# Changes to a minibinder against a chagasin domain protein

The target was a proteinase inhibitor I42 chagasin domain-containing protein from Bacteriovoracales.

Target sequence: MHNLKTIIFAFCFTFTSAVLGADTLKLDGGVFDNVDGSAKIEQVKDGQNKVTINLDNLKPNSLYTVWLVNEKPEMSMTGLGSGNYSFQTDSEGNGTYTATINKGELAKWQVLKVVLHPDGNPKNMKNIKSAATGDLTKVQRAAE

Starting binder sequence: MEKILKLKIDMSGSIEEKRQRGIRVIEELLRRAKDDPEKRETLEELLEELKAQDTEDELFEVLEKILMYAEKAFGISPDQ

Co-folded model of the target and the binder:
């Protein structure tokens, strides 16, 4: 019996930078009674937070944008990520969005908000609707 | 150097004070869009919507639309 095999383990770098604080944020549907989703927030080594959003039971085949919001004492908003801050849902109303944001910047925001654009134009504000929100003050942050 | 518009809206005070702060934001955006009929039409629709709201929750929703439009159409975001 001989079982000598030389397997070259590519000893890849063991990146232990994956998680210094990861949280899952519940997203609540407001106008859409059955909307269910989450935002996963992960600190990464290069001073970034990675935010991954998964939502179910949205309006199918529709465009959504993703925002960070402060409500008090001053109201302000900015898109999460770059470009159009948008995703499309599939025919079953499922959507996924991923963005990065600099360390410490996410900690400045109170609410994550997902907004439906009924006409598919992310620059048209007519008839937009809040589709989901999450309370960012309830999660660990890269606040340092 | 170009004037930097910092879009934060003080949410203290009465519904009418908040409305007036939103109107001032729209007035500044209209100045920036003086040669852009599409942007001006959108801003005037938002202005009329802002004037029409009777509750703080309704007003808040219109203020959100204004801030979203400022970033999407003008590239203007909070100073943060």

Every structure and effect reported here was computed, not measured.

## Helix 3 and target Lys113

The first mutant was L46F/E64D/Y69V. Binder Glu64 lay against target Met75 and Met77 and formed a salt bridge with target Lys113; binder Tyr69 touched target Met125, and binder Leu46 had no lasting contact. The predicted binding outlook was negative. Asp64 kept the salt bridge but packed less against the lysine, and binder Glu71 lost its hydrogen bond to target Tyr85. These losses may have outweighed the new contacts of Phe46 with target Met125 and Lys126. The starting sequence remained the working design.

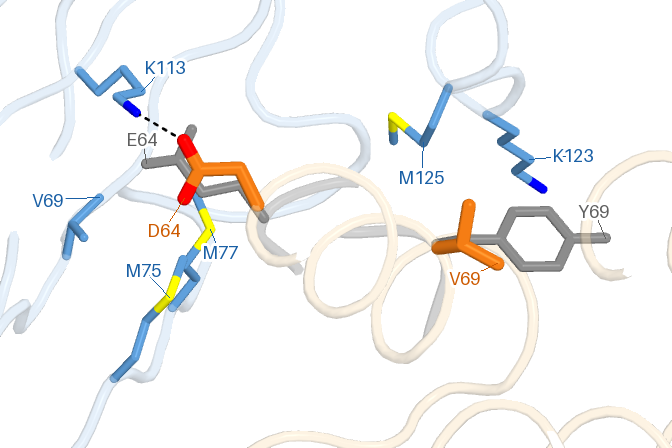
E64D and Y69V near target Met75, Met77, Lys113 and Met125, with old side chains gray, new ones orange and target residues blue. Throughout, dashed lines are the polar contacts of just the one model drawn; only those that persist from model to model count as bonds in the text.

I9S/D10S/E64K altered Glu64 along with binder Ile9, whose backbone hydrogen-bonded to that of target Met75, and binder Asp10, which grazed target Pro73 and Glu74. Binding-wise, the mutant was predicted to be severely impaired. It could not be placed reliably on the target, although repulsion between the new lysine and target Lys113 was a plausible cause.

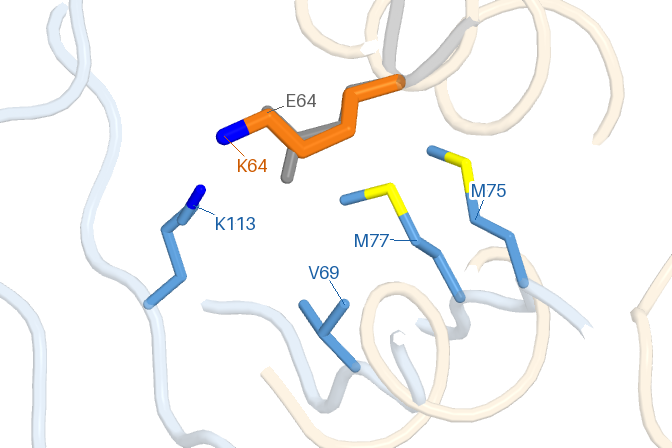
E64K, overlaid on the earlier pose, near target Met75, Met77 and Lys113.

L46S/F60Y/E64L changed the same glutamate, the noncontacting Leu46, and binder Phe60, which rested on target Glu71 and Met75. Predicted affinity worsened greatly. Tyr60 gained a hydrogen bond to target Glu71 and Leu64 reached target Val69, but the salt bridge was gone and the binder's own Glu71 lost hold of target Thr78. Extra hydrophobic contact apparently could not replace the charge pair.

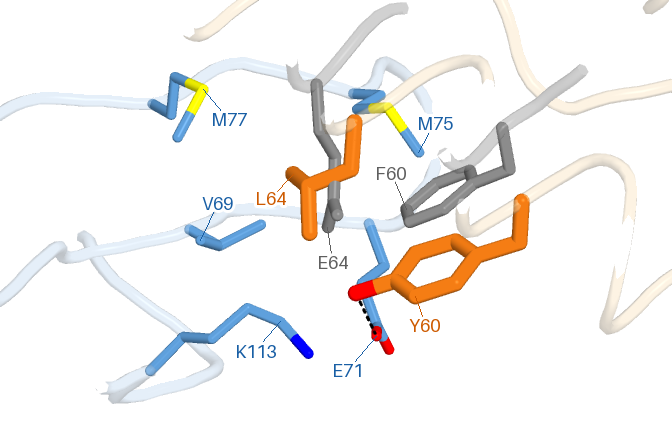
E64L and F60Y beside target Val69, Glu71, Met75 and Lys113.

K8I/E64R/E71S replaced binder Lys8, which touched target Glu74, together with Glu64 and binder Glu71. The latter lay against target Trp67 and hydrogen-bonded to target Thr78, Tyr85 and the Gly79 backbone. This mutant was expected to bind far less avidly than the working design. No dependable complex emerged; arginine would have faced a like charge, and serine was probably too short for the glutamate's partners.

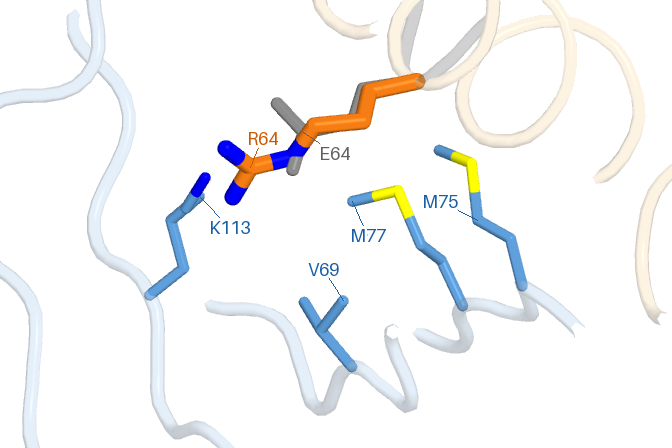
E64R, overlaid on the earlier pose, near target Met75, Met77 and Lys113.

## The surface around target Trp67 and Tyr85

In M11F/E71K/K72A, binder Glu71 was changed along with Met11, which touched target Met75 and made a backbone hydrogen bond with target Pro73. The third residue, binder Lys72, contacted target Trp67, Tyr85, Pro122 and Lys123 and bonded to the target's Asn84 backbone. The mutant's computed affinity was lower. Phe11 preserved the methionine's contacts, but Lys71 made none of the glutamate's hydrogen bonds and Ala72 reached only target Lys123, suggesting that the loss arose in helix 3.

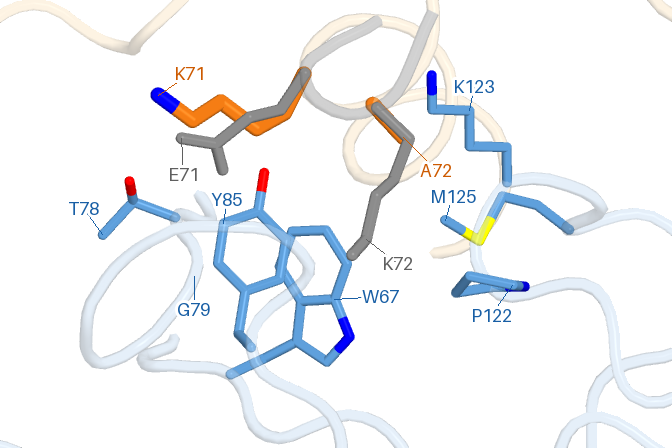
E71K and K72A among target Trp67, Thr78, Tyr85 and Lys123.

E64Y/M68Y/K72N changed binder Glu64, Lys72 and Met68, the last of which sat among target Trp67, Met77, Met125 and Ile128. It yielded a much looser binder in the prediction. Tyr68 added hydrogen bonds to target His117 and the Pro122 backbone. However, the salt bridge disappeared, Asn72 fell short of target Tyr85 and Pro122, and binder Glu71 lost its bond to target Gly79, which together probably cost more.

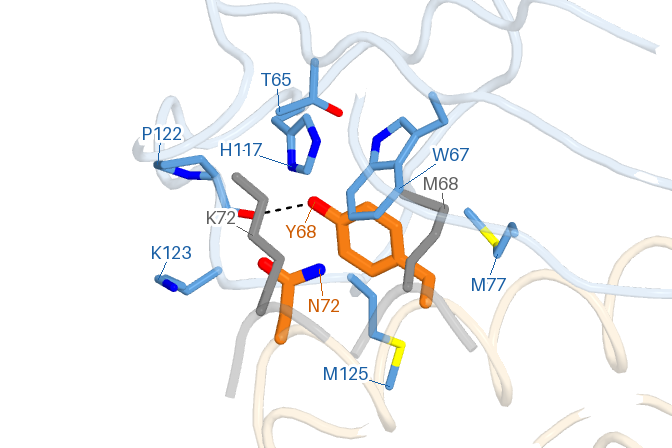
M68Y and K72N near target Trp67, His117, Pro122 and Met125.

L46V/K65V/E71Y involved the noncontacting Leu46, binder Lys65, which touched target Ile128, and binder Glu71 with its hydrogen bond network. The predicted outlook for binding was strongly negative. Val65 still touched target Ile128. Tyr71 bonded to target Thr78 but no longer to Tyr85 or Gly79, so a bulky ring seemed a poor substitute for the carboxylate.

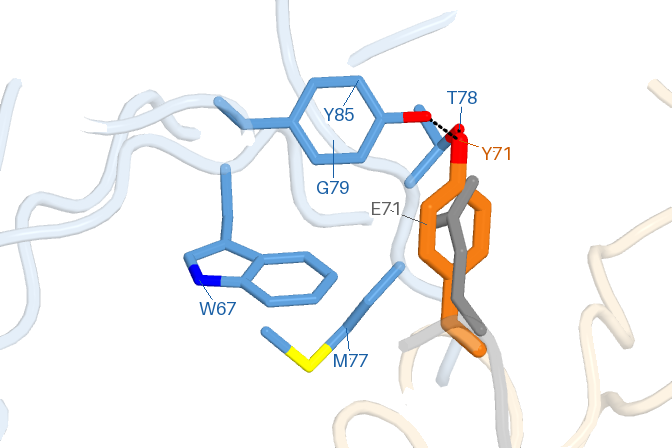
E71Y against target Trp67, Thr78, Gly79 and Tyr85.

D10L/L46P/E71K again changed binder Glu71, this time with the peripheral Asp10 and with Leu46 in helix 2. Modelled binding was badly impaired, and no trustworthy pose was found. Lysine could not have accepted the glutamate's hydrogen bonds, and proline may also have distorted the helix.

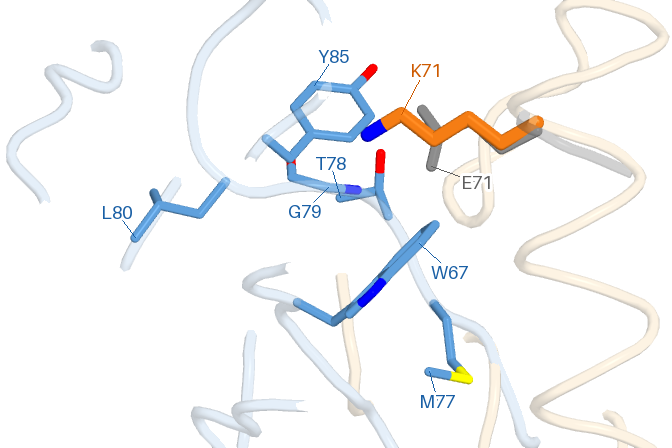
E71K, overlaid on the earlier pose, near target Trp67, Thr78, Gly79 and Tyr85.

M11Q/L67F/M68I changed binder Met11 beside target Pro73 and Met75, binder Leu67 along target Met75, Ser76 and Met77, and binder Met68 over target Trp67 and its neighbors. Predicted affinity improved, and this mutant became the working design. Gln11 and Phe67 kept their predecessors' partners, while Ile68 exchanged target Ile128 for Val115. Binder Leu46 and Lys65 now reached target Met125, and binder Tyr69 reached target Lys123. Larger or more rigid hydrophobic side chains may have seated the helix more snugly, though no change was isolated.

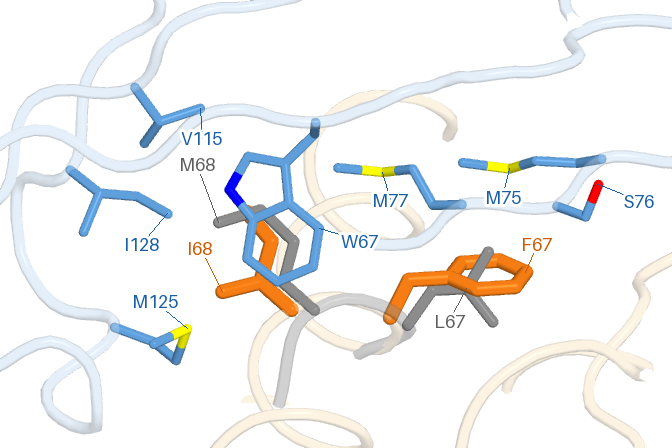
M68I and L67F against target Trp67, Met75, Met77 and Val115.

## The N-terminal loop and target residues 73 to 75

K8R/Q11M/I15K altered binder Lys8 next to target Glu74, Gln11 next to target Pro73 and Met75, and Ile15, which lay outside the interface. The mutant was expected to bind about as avidly as the working design and was not adopted. Contacts were unchanged. Position 11 hydrogen-bonded through its backbone, which may explain why methionine and glutamine both served.

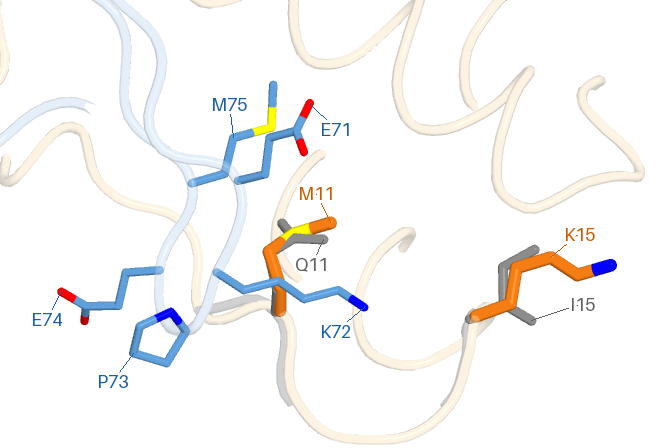
Q11M and I15K with target Pro73, Glu74 and Met75.

K8R/S12T/Y69F changed Lys8 again, with binder Ser12, which brushed target Pro73, and binder Tyr69, which touched target Lys123 and Met125. Computed affinity appeared about the same, and the working design was retained. Each new residue kept the old partners, suggesting that the tyrosine hydroxyl contributed little.

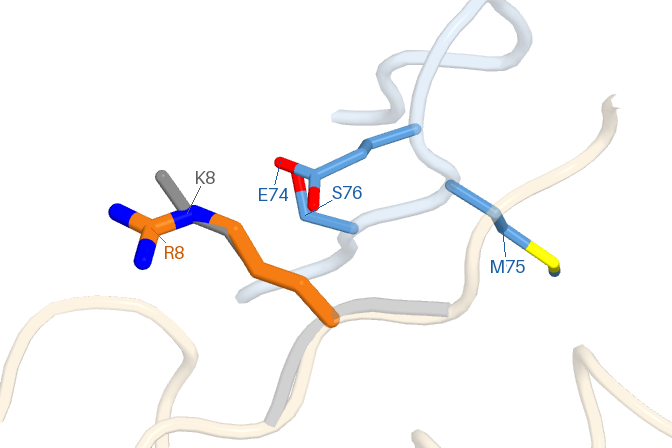
K8R beside target Glu74, Met75 and Ser76.

Q11M/E71Q/K72L combined the reversion beside target Met75 with changes to the hydrogen-bonding binder Glu71 and to binder Lys72, which now touched target Trp67 and Pro122 and bonded to the Asn84 backbone. It yielded a binder predicted to be roughly equivalent, and was not carried forward. Gln71 kept the bonds to target Gly79 and Tyr85 but not Thr78. Leu72 gave up the backbone bond and nestled against target Trp67, Asn84, Tyr85 and Pro122. A small loss at one position could have masked a gain at the other.

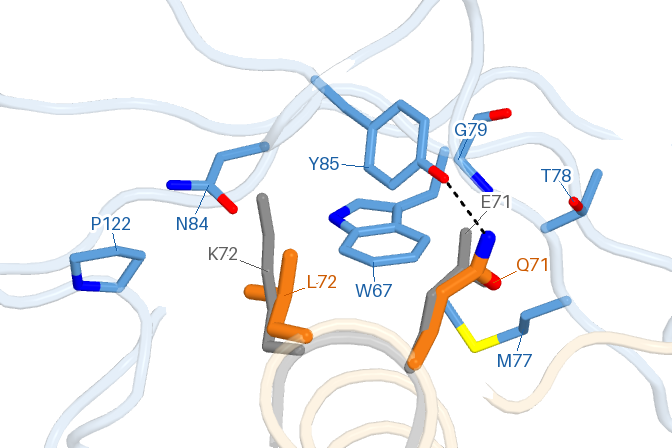
E71Q and K72L among target Trp67, Thr78, Tyr85 and Pro122.

Q11A/E64R/K65R replaced binder Gln11 beside target Met75, Glu64 in the salt bridge, and Lys65 against target Met125 and Ile128. The computed binding outlook was very poor. As with the earlier mutants bearing a positive charge at position 64, no reliable complex formed, consistent with repulsion from target Lys113.

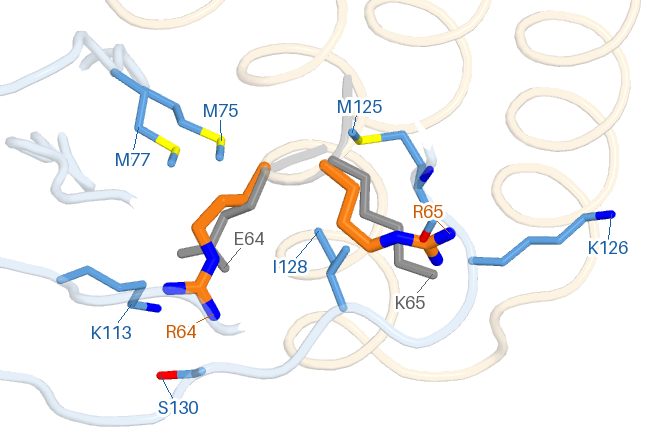
E64R and K65R, overlaid on the earlier pose, near target Lys113, Met125 and Ile128.

## Hydrophobic packing from target Met75 to Pro122

K34E/L63F/K72L changed binder Lys34, which had no stable contact, Leu63, which touched target Met75, and Lys72 beside target Trp67 and Pro122. Binding-wise, the mutant was predicted to be improved, and it became the working design. Phe63 stayed on target Met75, and Leu72 again fitted among target Trp67, Asn84, Tyr85 and Pro122, now with binder Glu71 intact. Leucine plausibly suited this largely aromatic site better than lysine, although the other changes may have contributed.

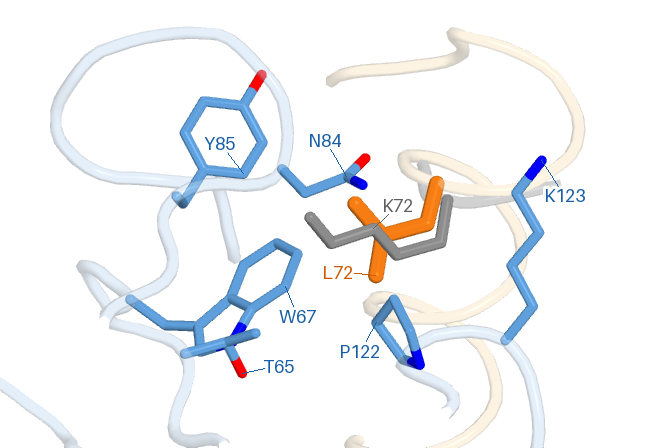
K72L among target Trp67, Asn84, Tyr85 and Pro122.

K8R/E44K/I76L changed binder Lys8, adjacent to target Glu74, and the noncontacting Glu44 and Ile76. Predicted affinity was essentially maintained, and the changes were not kept. Arg8 formed a salt bridge with target Glu74, but a charge pair at the exposed rim was probably worth little.

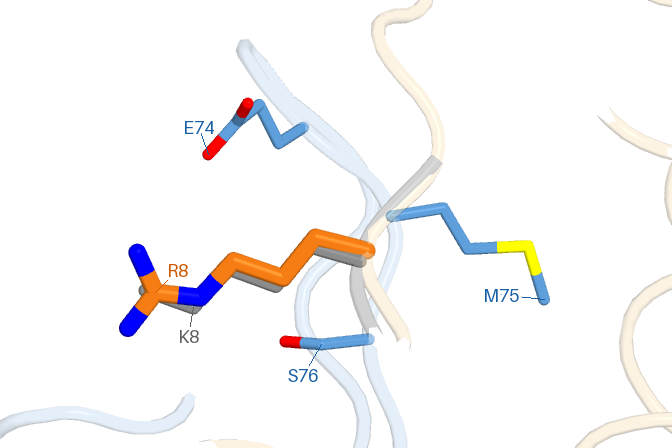
K8R with target Glu74, Met75 and Ser76.

K65Q/F67L/E71H altered binder Lys65 on target Met125 and Ile128, Phe67 along target Met75 to Met77, and Glu71 in its hydrogen bond network. This mutant was expected to bind less avidly than the working design. His71 kept only the hydrogen bond to target Tyr85, and binder Pro78 lost contact with target Ser76. The thinner network, the smaller side chain at position 67, or both may have been responsible.

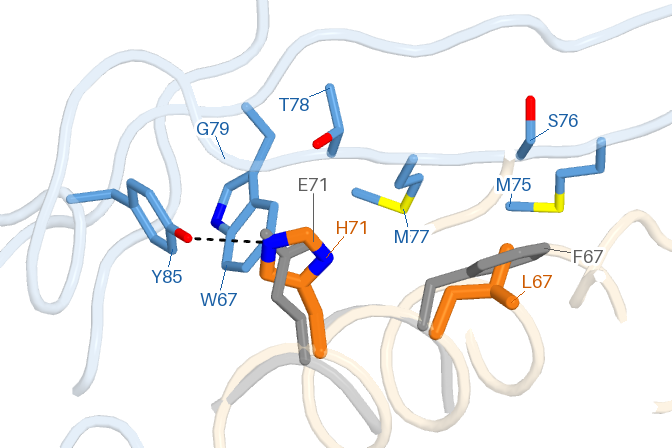
E71H and F67L near target Met75, Met77, Thr78 and Tyr85.

K8R/F63L/I68M changed Lys8 at target Glu74 and reverted binder Phe63, on target Met75, and Ile68, among target Trp67, Met77, Val115 and Met125. Seemingly, modelled affinity was about the same, and the working design stood. Leu63 kept its contact, and Met68 added target Ile128. This tolerance pointed indirectly to Phe67 and Leu72 as the likelier sources of the earlier gains.

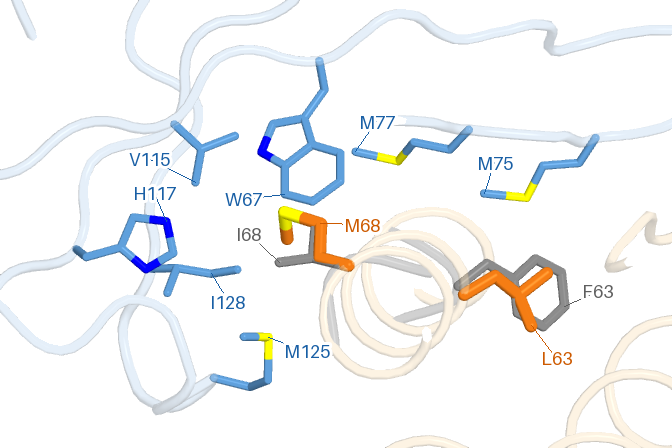
I68M and F63L against target Trp67, Met75, Val115 and Ile128.

K65I/L72A/Q80R replaced binder Lys65 on target Met125 and Ile128, Leu72 in the site beside target Trp67 and Tyr85, and Gln80, which skimmed target Lys108. The result was a far looser binder by prediction. Ile65 kept its partners, but Ala72 touched only target Lys123. Binder Leu46 also lost target Met125, and binder Tyr69 lost Lys123. Emptying the leucine's site was the most likely cause.

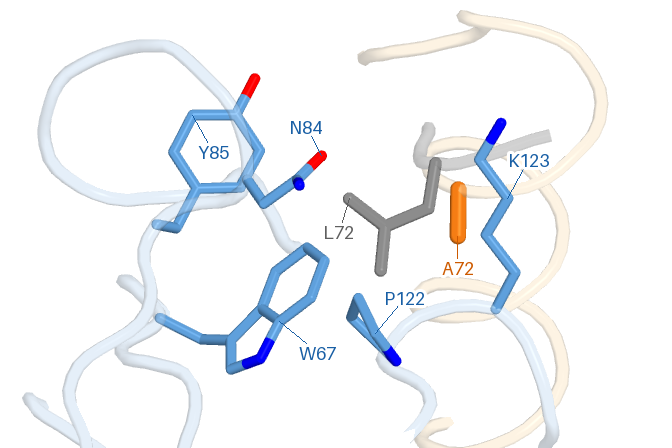
L72A near target Trp67, Tyr85, Pro122 and Lys123.

K8I/F60M/L72T changed binder Lys8 at target Glu74, Phe60 on target Glu71 and Met75, and Leu72 beside target Trp67 and Tyr85. The predicted binding outlook was negative. Thr72 reached only target Trp67, and Met60 only target Met75. Binder Gln11 lost its backbone bond to target Pro73, and binder Glu64 packed less against target Lys113. Smaller side chains seemed to have loosened both ends of the interface.

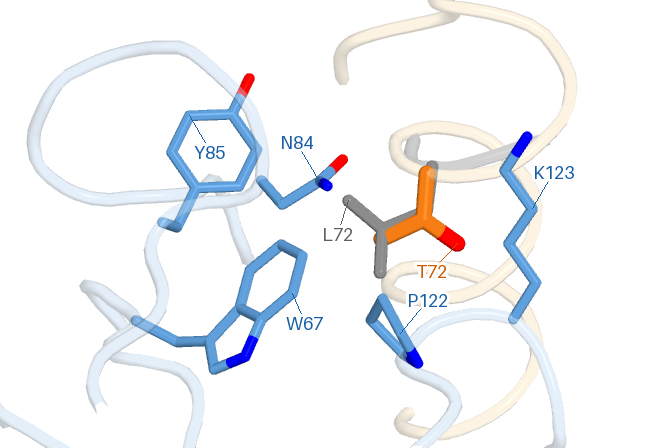
L72T near target Trp67, Asn84, Tyr85 and Pro122.

## The complex as a whole

The best design carried M11Q/K34E/L63F/L67F/M68I/K72L. It was predicted to bind better than the starting design, with a confidently modelled interface.

Final binder sequence: MEKILKLKIDQSGSIEEKRQRGIRVIEELLRRAEDDPEKRETLEELLEELKAQDTEDELFEVFEKIFIYAELAFGISPDQ

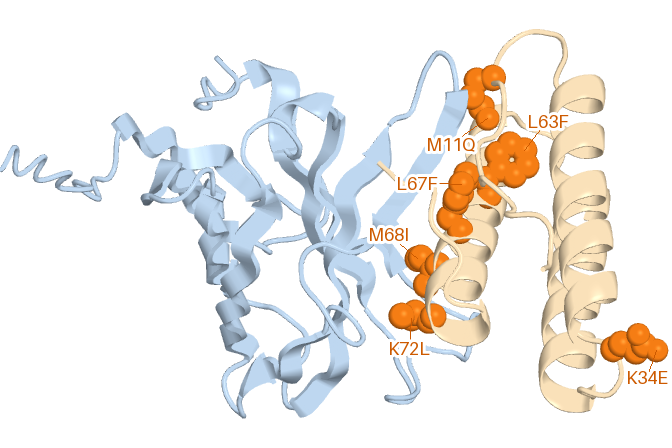
The final complex, with the target pale blue, the binder pale orange and side chains that differ from the start as orange spheres.

Because changes came in groups, the preferences at single positions remained inferences. The predictions favored a helix presenting hydrophobic side chains to the target's methionine-rich face: phenylalanine at binder position 60, leucine or phenylalanine at 63, probably phenylalanine at 67, and isoleucine or methionine at 68. At binder position 72 they favored leucine, long enough to reach target Trp67, Tyr85 and Pro122.

They also favored glutamate at binder position 64, paired with target Lys113, and at 71, bonded to target Thr78, Gly79 and Tyr85; glutamine was the only tolerated substitute tried at 71. Binder residues 9 and 11 held target Met75 and Pro73 through backbone hydrogen bonds, and conservative changes at positions 8, 12 and 69 made little difference. The predictions argued against replacing Glu64, especially with a positive charge, against lysine, serine or aromatic residues at binder position 71, and against small side chains at 72.